Changing a minibinder against an XcbB/CpsF family protein

The target is an XcbB/CpsF family capsular polysaccharide biosynthesis protein from Bacilli.

Target sequence: WSPLRLIVMFSSITADEYYSPNIGLRCFTKNFPSIQKSIVKNTMIMRIMDLNLSHGSHYINTDNYPNFENDVQESIINVMSQYNIHKDDVVLYGGSKGGTGALYHSLLGDYNSISIDPIISLLEYNEMMKDSHYLKGLRKESILEDLKELSRKDLDYGKIIIGSPAIPFNYRLFSQLKNDNIKIQDIFDESIKSHPDISSSCISEQVTYLNNYFLNSNNYKKQMKKIKNIYGEIGNV

Starting binder sequence: MGRRKFLGSATARYGRRIYRLEIYRLTSGNWEFSLKNEKGDVEVILLIGDVQVERALEILRKYSQIMYDLAKEVVSR

Predicted starting complex, target first:
């Protein structure tokens, strides 16, 4: 037996689809399509498309869509309610801009999360990479101060941020977040040469943290204690 | 929640797969389109803001013919 579990997956974008004429391919990919094969049973997937502007807004409000953050939160709550999923058994997940979504929304709504090298600021994308993700002038350039403010709340759930100190672009920003429930997991791997390499280089860590969240769930532990008591009573009859 | 409004759903078979599209009006007044597979997973949720239904359908048509066909069925009721 296991409770119904939910992974909320915040989509990243592949480089191959960045210039696609199809908005769906620019704003969505099925990250980690095999994930259900590697984790505990009875786990639903909910995938969220970053459909705001031409390439998404990293799940953050923009001038043209000022309710985007709240609509994301409402959609998560509605799926949990529709399927009677306990908040303890929900994990927000994403890499890169999907990591931004997972981290930000896990702080906003206080959920367990795993984010891989989340994008925190567009400044370096604008100045050094000449790529604003088409967000210049429409969204905050940096969400670092928002994340710091949200991190000062009393949080009940864990936030795991996976990154590499060798790729400091995002790492130097999210490493400034301070809370007893925020953990930064460093990955040291010679195969990591740039930002896109990080997610594929830590699959084992991602699966380990997902299973740890689900198996250490207070709701799960409470239900397993009830089941053990029933079997103990049957055995003593 | 009692705040969002369910507008309807449609189900159809496309090849060997069964898809269900659900349409909601969120408390913001914006649109949620949710595509579910036969396993119960939410394959994709689209949040579409600041548009009329015809514009939302146009976005869906460019994204997925399956979602468009099902959404048009719900809207035409």
């Amino acid at each position: 037996w296991s409770p119904l579990r939910l992974i909320v997956m915040f989509s990243s974008i592949t480089a191959d689809e960045y210039y696609s004429p199809n908005i769906g391919l620019r704003c969505f990919t099925k990250n980690f399509p095999s994930i259900q094969k590697s984790i505990v049973k009875n786990t639903m997937i909910m995938r969220i498309m970053d459909l705001n502007l031409s390439h998404g807004s990293h799940y953050i409000n923009t001038d043209n869509y000022p309710n985007f953050e709240n609509d994301v939160q409402e959609s998560i709550i509605n799926v949990m309610s529709q399927y009677n999923i306990h908040k303890d058994d929900v994990v927000l997940y994403g890499g890169s801009k999907g990591g931004t979504g997972a981290l930000y929304h896990s702080l906003l709504g206080d959920y367990n999360s795993i984010s891989i090298d989340p994008i925190i600021s567009l400044l370096e994308y604008n100045e050094m990479m000449k790529d604003s993700h088409y967000l210049k002038g429409l969204r905050k350039e940096s969400i670092l101060e928002d994340l710091k403010e949200l991190s000062r709340k009393d949080l009940d759930y864990g936030k795991i941020i996976i990154g590499s100190p060798a790729i400091p672009f995002n790492y130097r920003l999210f490493s400034q977040l301070k809370n007893d429930n925020i953990k930064i997991q460093d990955i040291f791997d010679e195969s990591i040469k740039s930002h896109p390499d990080i997610s594929s280089s830590c699959i084992s860590e991602q699966v380990t943290y997902l299973n740890n969240y689900f198996l250490n769930s207070n709701n799960y532990k409470k239900q397993m204690k009830k089941i053990k008591n029933i079997y103990g009573e049957i055995g003593n009859v | 929640m009692g705040r969002r409004k369910f507008l309807g759903s449609a189900t159809a078979r496309y090849g060997r797969r069964i898809y269900r599209l659900e349409i909601y009006r969120l408390t913001s007044g914006n649109w949620e389109f949710s595509l579910k597979n036969e396993k119960g997973d939410v394959e994709v949720i689209l949040l579409i803001g600041d548009v009329q239904v015809e514009r939302a359908l146009e976005i869906l048509r460019k994204y997925s013919q399956i979602m468009y066909d099902l959404a048009k069925e719900v809207v035409s009721r």

All structures and binding outcomes here are computed, not measured.

Binder S28 rests against target N67 and hydrogen-bonds to target D71. Does S to N at position 28 give a stronger or weaker binder than the reference, the best design so far? Far weaker, by prediction, so the starting design stays. The binder sits differently and its N28 only grazes target D71, suggesting that the longer amide cannot reproduce serine's bond.

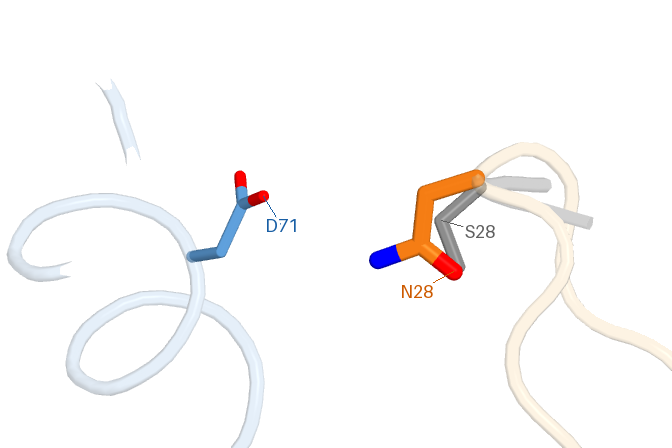
S (gray) to N (orange) at position 28 beside target D71 (blue), with the old binder laid onto the new pose. The close-ups each come from a single predicted structure, whose polar contacts are dashed; the discussion ignores those that don't recur across predictions.

Binder L70, in the second helix, has no lasting target contact. Does L to F at position 70 improve binding? Yes, predicted binding improves, and this becomes the reference. F70 makes no lasting contact either, so the effect is probably indirect. Binder V51 and Q52 now reach target N64, N52 and Y65, while some other contacts lapse.

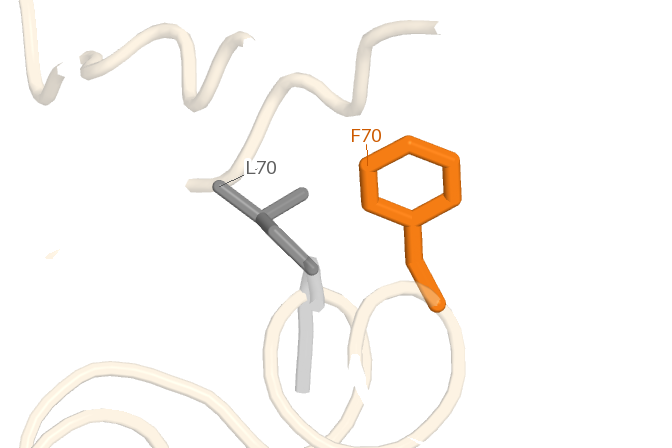
L to F at position 70, with the old binder laid onto the new pose and no target residue close enough to draw.

Binder E22 grazes target Q82, binder N30 hydrogen-bonds to target D71, and binder L46 lies against target M49 and L51. With E to L at position 22, N to P at 30 and L to F at 46, is affinity gained or lost? Much predicted affinity is lost. Binder L22 has no stable contact, P30 meets target Y65, and binder F46 moves to the target patch around F68 and V72. Binder T27 loses its bonds to target E74. Proline in a strand or the relocated ring could be responsible.

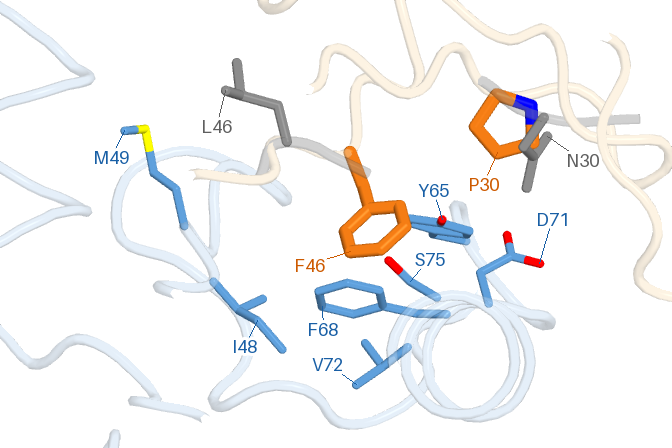
L to F at position 46 and N to P at 30, with target M49, Y65, F68, D71 and V72.

Binder Y24 skims target Q82, while binder V42 and I45 touch target M46 and form backbone hydrogen bonds along its strand. Would Y to L at position 24, V to E at 42 and I to V at 45 impair recognition? Yes, predicted recognition is severely impaired. No reliable pose emerges, so contacts cannot explain it, though a charge beside the nonpolar target M46 is one suspect.

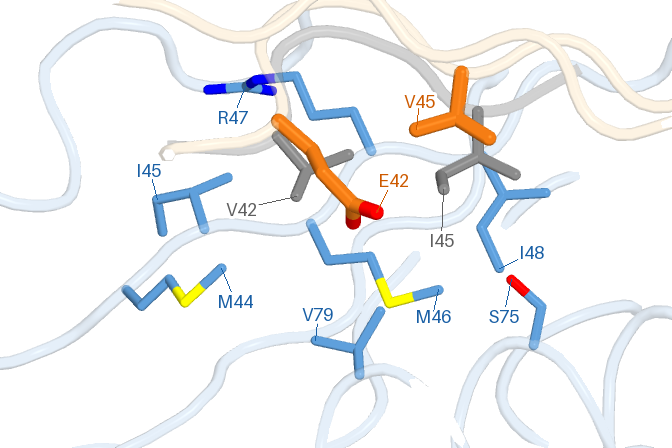
I to V at position 45 and V to E at 42, laid onto the earlier pose near target M44, M46 and V79.

Binder I59, in the first helix, nestles against target I23, G24, M49 and L51. Is the binder stronger or weaker with I to F at position 59? Neither: it is predicted to be on par, and the reference stays. The ring keeps only target G24 and M49, but new contacts elsewhere, including binder E58 with target I23, may compensate.

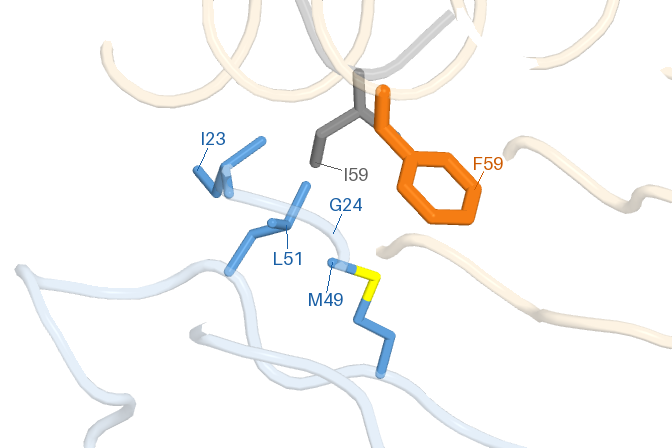
I to F at position 59, with target I23, G24, M49 and L51.

Binder Q52 hydrogen-bonds to target N52 and leans on target Y65. Does Q to V at position 52 improve on the reference? No, modelled binding is about equal, and the change is dropped. Valine only brushes target L51, while binder D50 picks up target Y65. The glutamine's hydrogen bond appears dispensable.

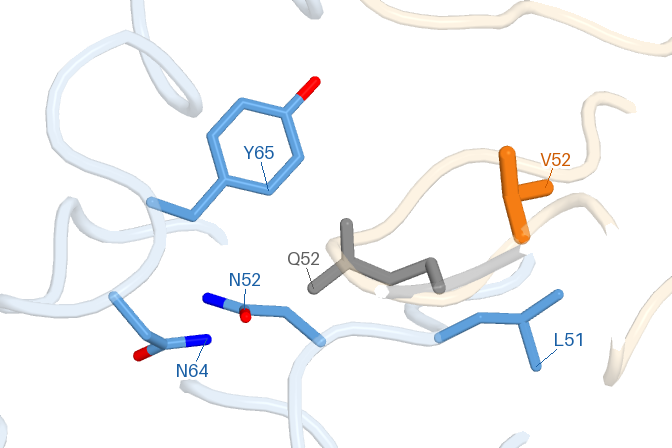
Q to V at position 52, with target L51, N52, N64 and Y65.

Binder R4 touches target N78 and hydrogen-bonds to target Q82, binder D41 bonds to target Q36, and binder Q52 engages target N52 and Y65. Do R to K at position 4, D to Y at 41 and Q to L at 52 raise or lower affinity? They lower predicted affinity. Lysine keeps the bond to target Q82, tyrosine rests on target Q36 without bonding, and leucine finds no regular partner. The pose shifts, loosening the hold on target D71 and E74, which may explain the decline without singling out any change.

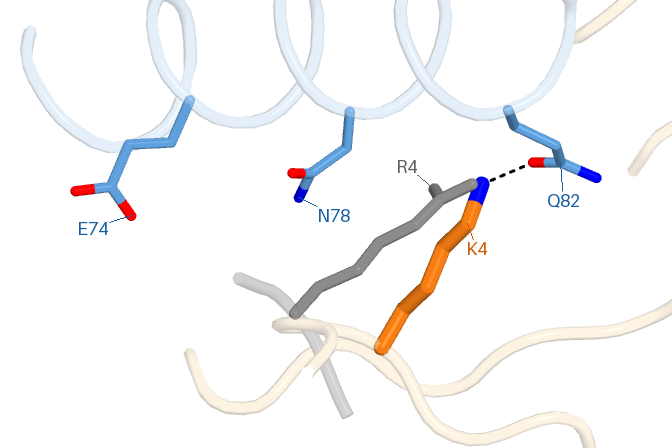
R to K at position 4, with target E74, N78 and Q82.

Binder L26 sits against D71 and E74 on a target helix. Is it true that L to Y at position 26 would impair recognition? True, predicted recognition suffers. Tyrosine retains only target D71, and the neighboring binder T27 loses its hydrogen bonds and packing with target E74. The larger ring probably displaces that binder loop.

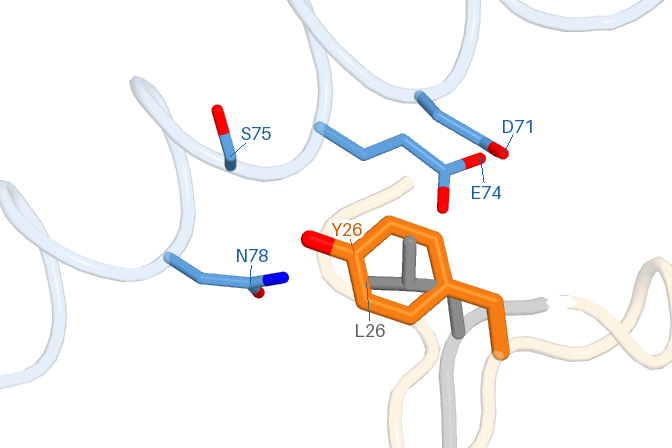
L to Y at position 26, with target D71, E74, S75 and N78.

Binder R3 lightly touches target E74 and N78, and binder I48 grazes target Y65. Binder R55 lies on target I23 and L53, bonding to the latter's backbone. Do R to L at position 3, I to L at 48 and R to E at 55 strengthen or weaken binding? Neither, by prediction, so the reference stands. The leucines remain marginal and glutamate keeps only target I23, suggesting that the hold on target L53 is not essential.

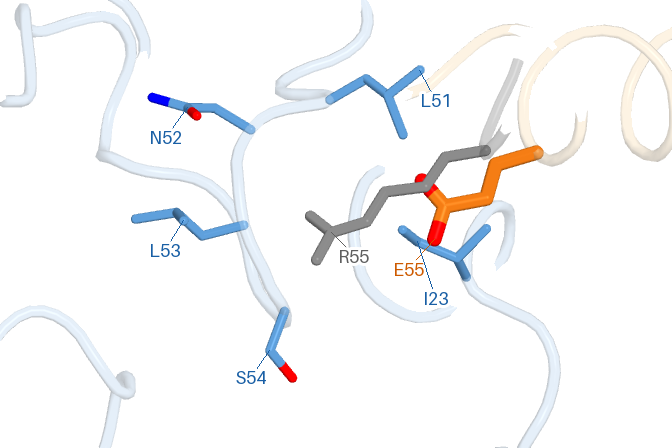
R to E at position 55, with target I23, L51 and L53.

Binder R3 skims target E74 and N78, and binder G40 skims target M44 and Y83. Binder V42 touches target M46 and pairs with the backbone of target I45 and R47. Is binding improved by R to K at position 3, G to A at 40 and V to L at 42? No, computed binding is on a par, and none is kept. Lysine and alanine stay peripheral, while leucine preserves the pairing and adds target M44 and V79. Losses around target N52, N64 and Y65 may offset that extra packing.

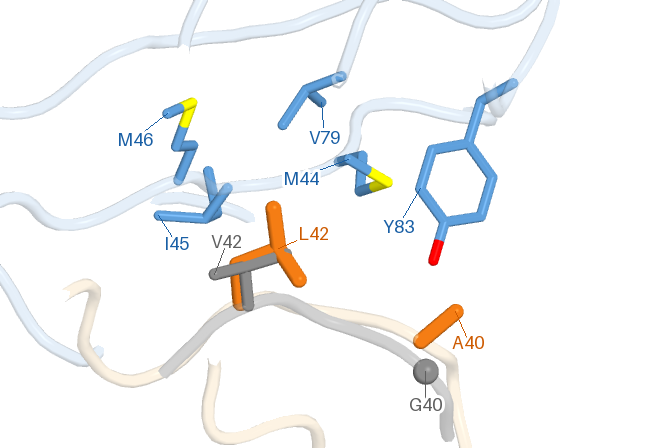
V to L at position 42 and G to A at 40, with target M44, M46, V79 and Y83.

Binder M1 touches target I77, and binder V44 covers target F28 and M49. Binder I45 rests on target M46 and pairs with the backbone of target R47 and M49. Does affinity rise or fall with M to K at position 1, V to A at 44 and I to D at 45? Predicted affinity falls sharply. In a shifted pose, lysine loses contact, alanine only grazes target R47, and the hold on target E74 loosens. Aspartate keeps isoleucine's partners, so burying its charge may be costly, as may the lost nonpolar packing.

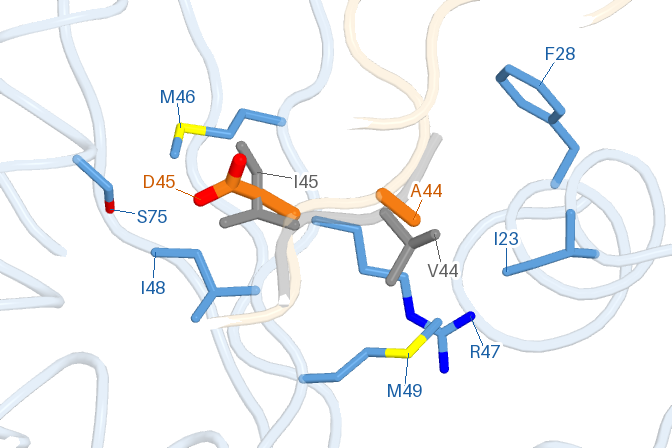
I to D at position 45 and V to A at 44, with target F28, M46, R47 and M49.

Binder L47 fits among target Y65, F68, D71 and V72. Would L to R at position 47 impair recognition? Yes, modelled recognition is far poorer, with no trustworthy pose to inspect. This largely nonpolar patch probably cannot accommodate a long, charged side chain, despite the nearby target D71.

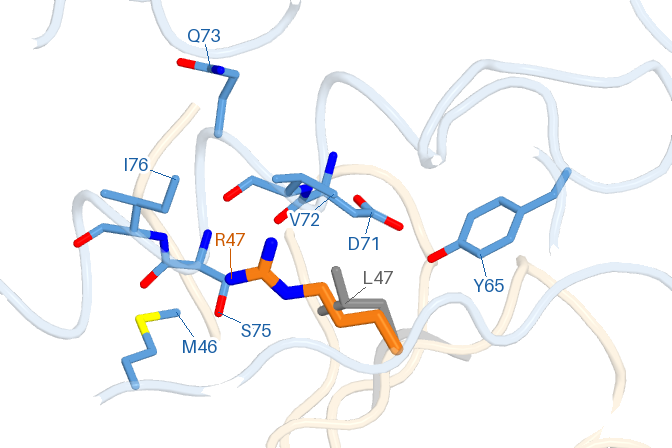
L to R at position 47, laid onto the earlier pose near target Y65, D71 and V72.

Binder D41 hydrogen-bonds to target Q36, binder V51 touches target N64, and binder K62 touches target N22. Do D to E at position 41, V to L at 51 and K to M at 62 make a stronger or weaker binder? Stronger, by prediction, and all three enter the reference. Glutamate now lies against target M44, while leucine and methionine keep their predecessors' partners. Binder V42 trades its strand pairing for packing with target M44 and V79, binder G40 bonds to target Y83, and binder E43 loses its salt bridge to target K30. The reseated loop may help, but the trial isolates no single change.

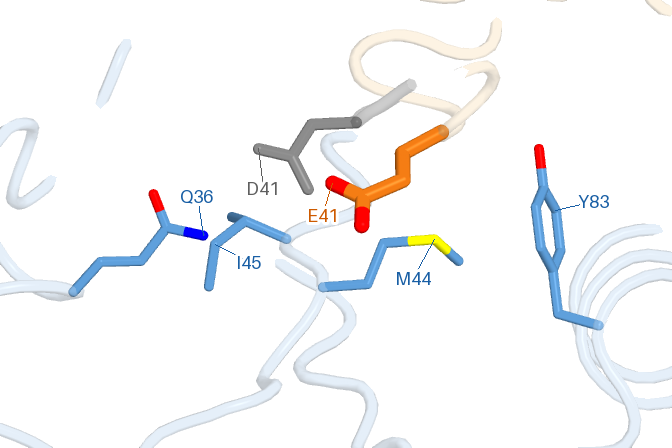
D to E at position 41, with target Q36, M44, I45 and Y83.

Binder T27 bonds to target E74 through backbone and side chain. Binder E43 pairs with the backbone of target R47, and binder I45 with that of target R47 and M49 while touching target M46 and I48. Does binding improve with T to P at position 27, E to A at 43 and I to M at 45? No, predicted binding declines steeply. Without a dependable pose the cause is uncertain, though proline lacks both the backbone NH and the hydroxyl that threonine can offer.

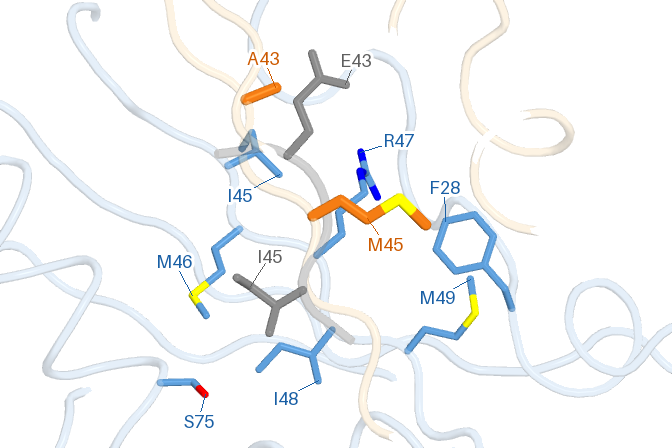
I to M at position 45 and E to A at 43, with target M46, R47, I48 and M49.

Binder R55 still lies on target I23 and L53 and bonds to the latter's backbone. Does R to I at position 55 gain or lose affinity? Neither: expected affinity is about unchanged, and arginine stays. Isoleucine contacts target I23 and L51, so nonpolar packing may substitute for the lost bond.

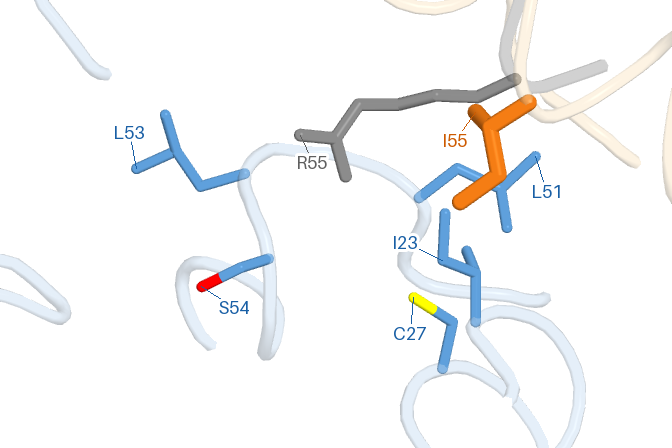
R to I at position 55, with target I23, L51 and L53.

Binder R3 only brushes target E74 and N78. Is it true that R to G at position 3 would impair recognition? Not true: predicted recognition holds steady, and the reference is retained. Glycine just grazes target E74, and the arginine side chain seems to contribute little.

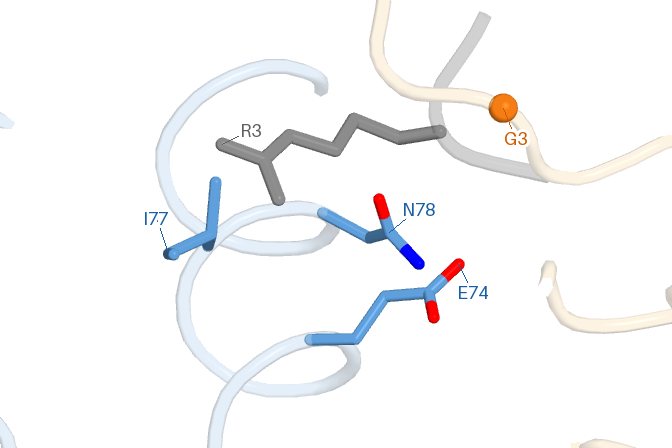
R to G at position 3, with target E74, I77 and N78.

Which design is best overall? It carries L to F at position 70, D to E at 41, V to L at 51 and K to M at 62. It is predicted to bind far better than the start, with a confidently modelled interface.

Final sequence: MGRRKFLGSATARYGRRIYRLEIYRLTSGNWEFSLKNEKGEVEVILLIGDLQVERALEILRMYSQIMYDFAKEVVSR

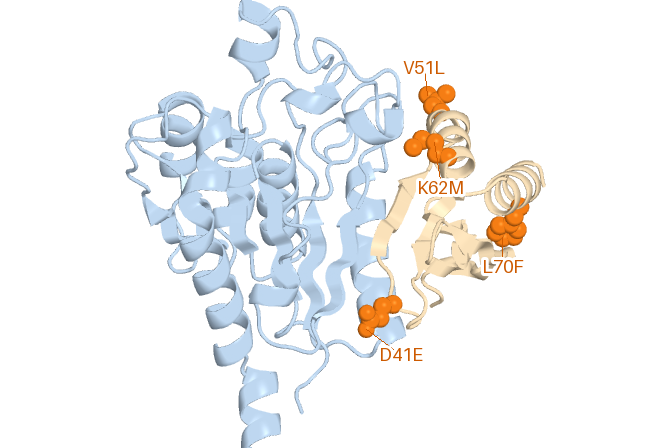
The final complex, with the target pale blue, the binder pale orange and the changed side chains as orange spheres.

What does this target want from a binder? The predictions favor a binder strand paired with the backbone of target R47 and M49, carrying nonpolar side chains: isoleucine at 45 and leucines at 46 and 47. Of these, only position 47 is tested alone. They also favor binder L26 followed by the small hydroxyl residues T27 and S28, which together hold target D71 and E74. Phenylalanine is preferred at binder position 70, as is the combination of binder E41, L51 and M62, with a nonpolar residue at 42 facing target M46.

Binder positions 3, 52, 55 and 59 tolerate some variation without predicted gain. The predictions argue against arginine at 47, tyrosine at 26 and asparagine at 28. Less certainly, because they come alongside other changes, acids at 42 or 45 and prolines at 27 or 30 are also best avoided.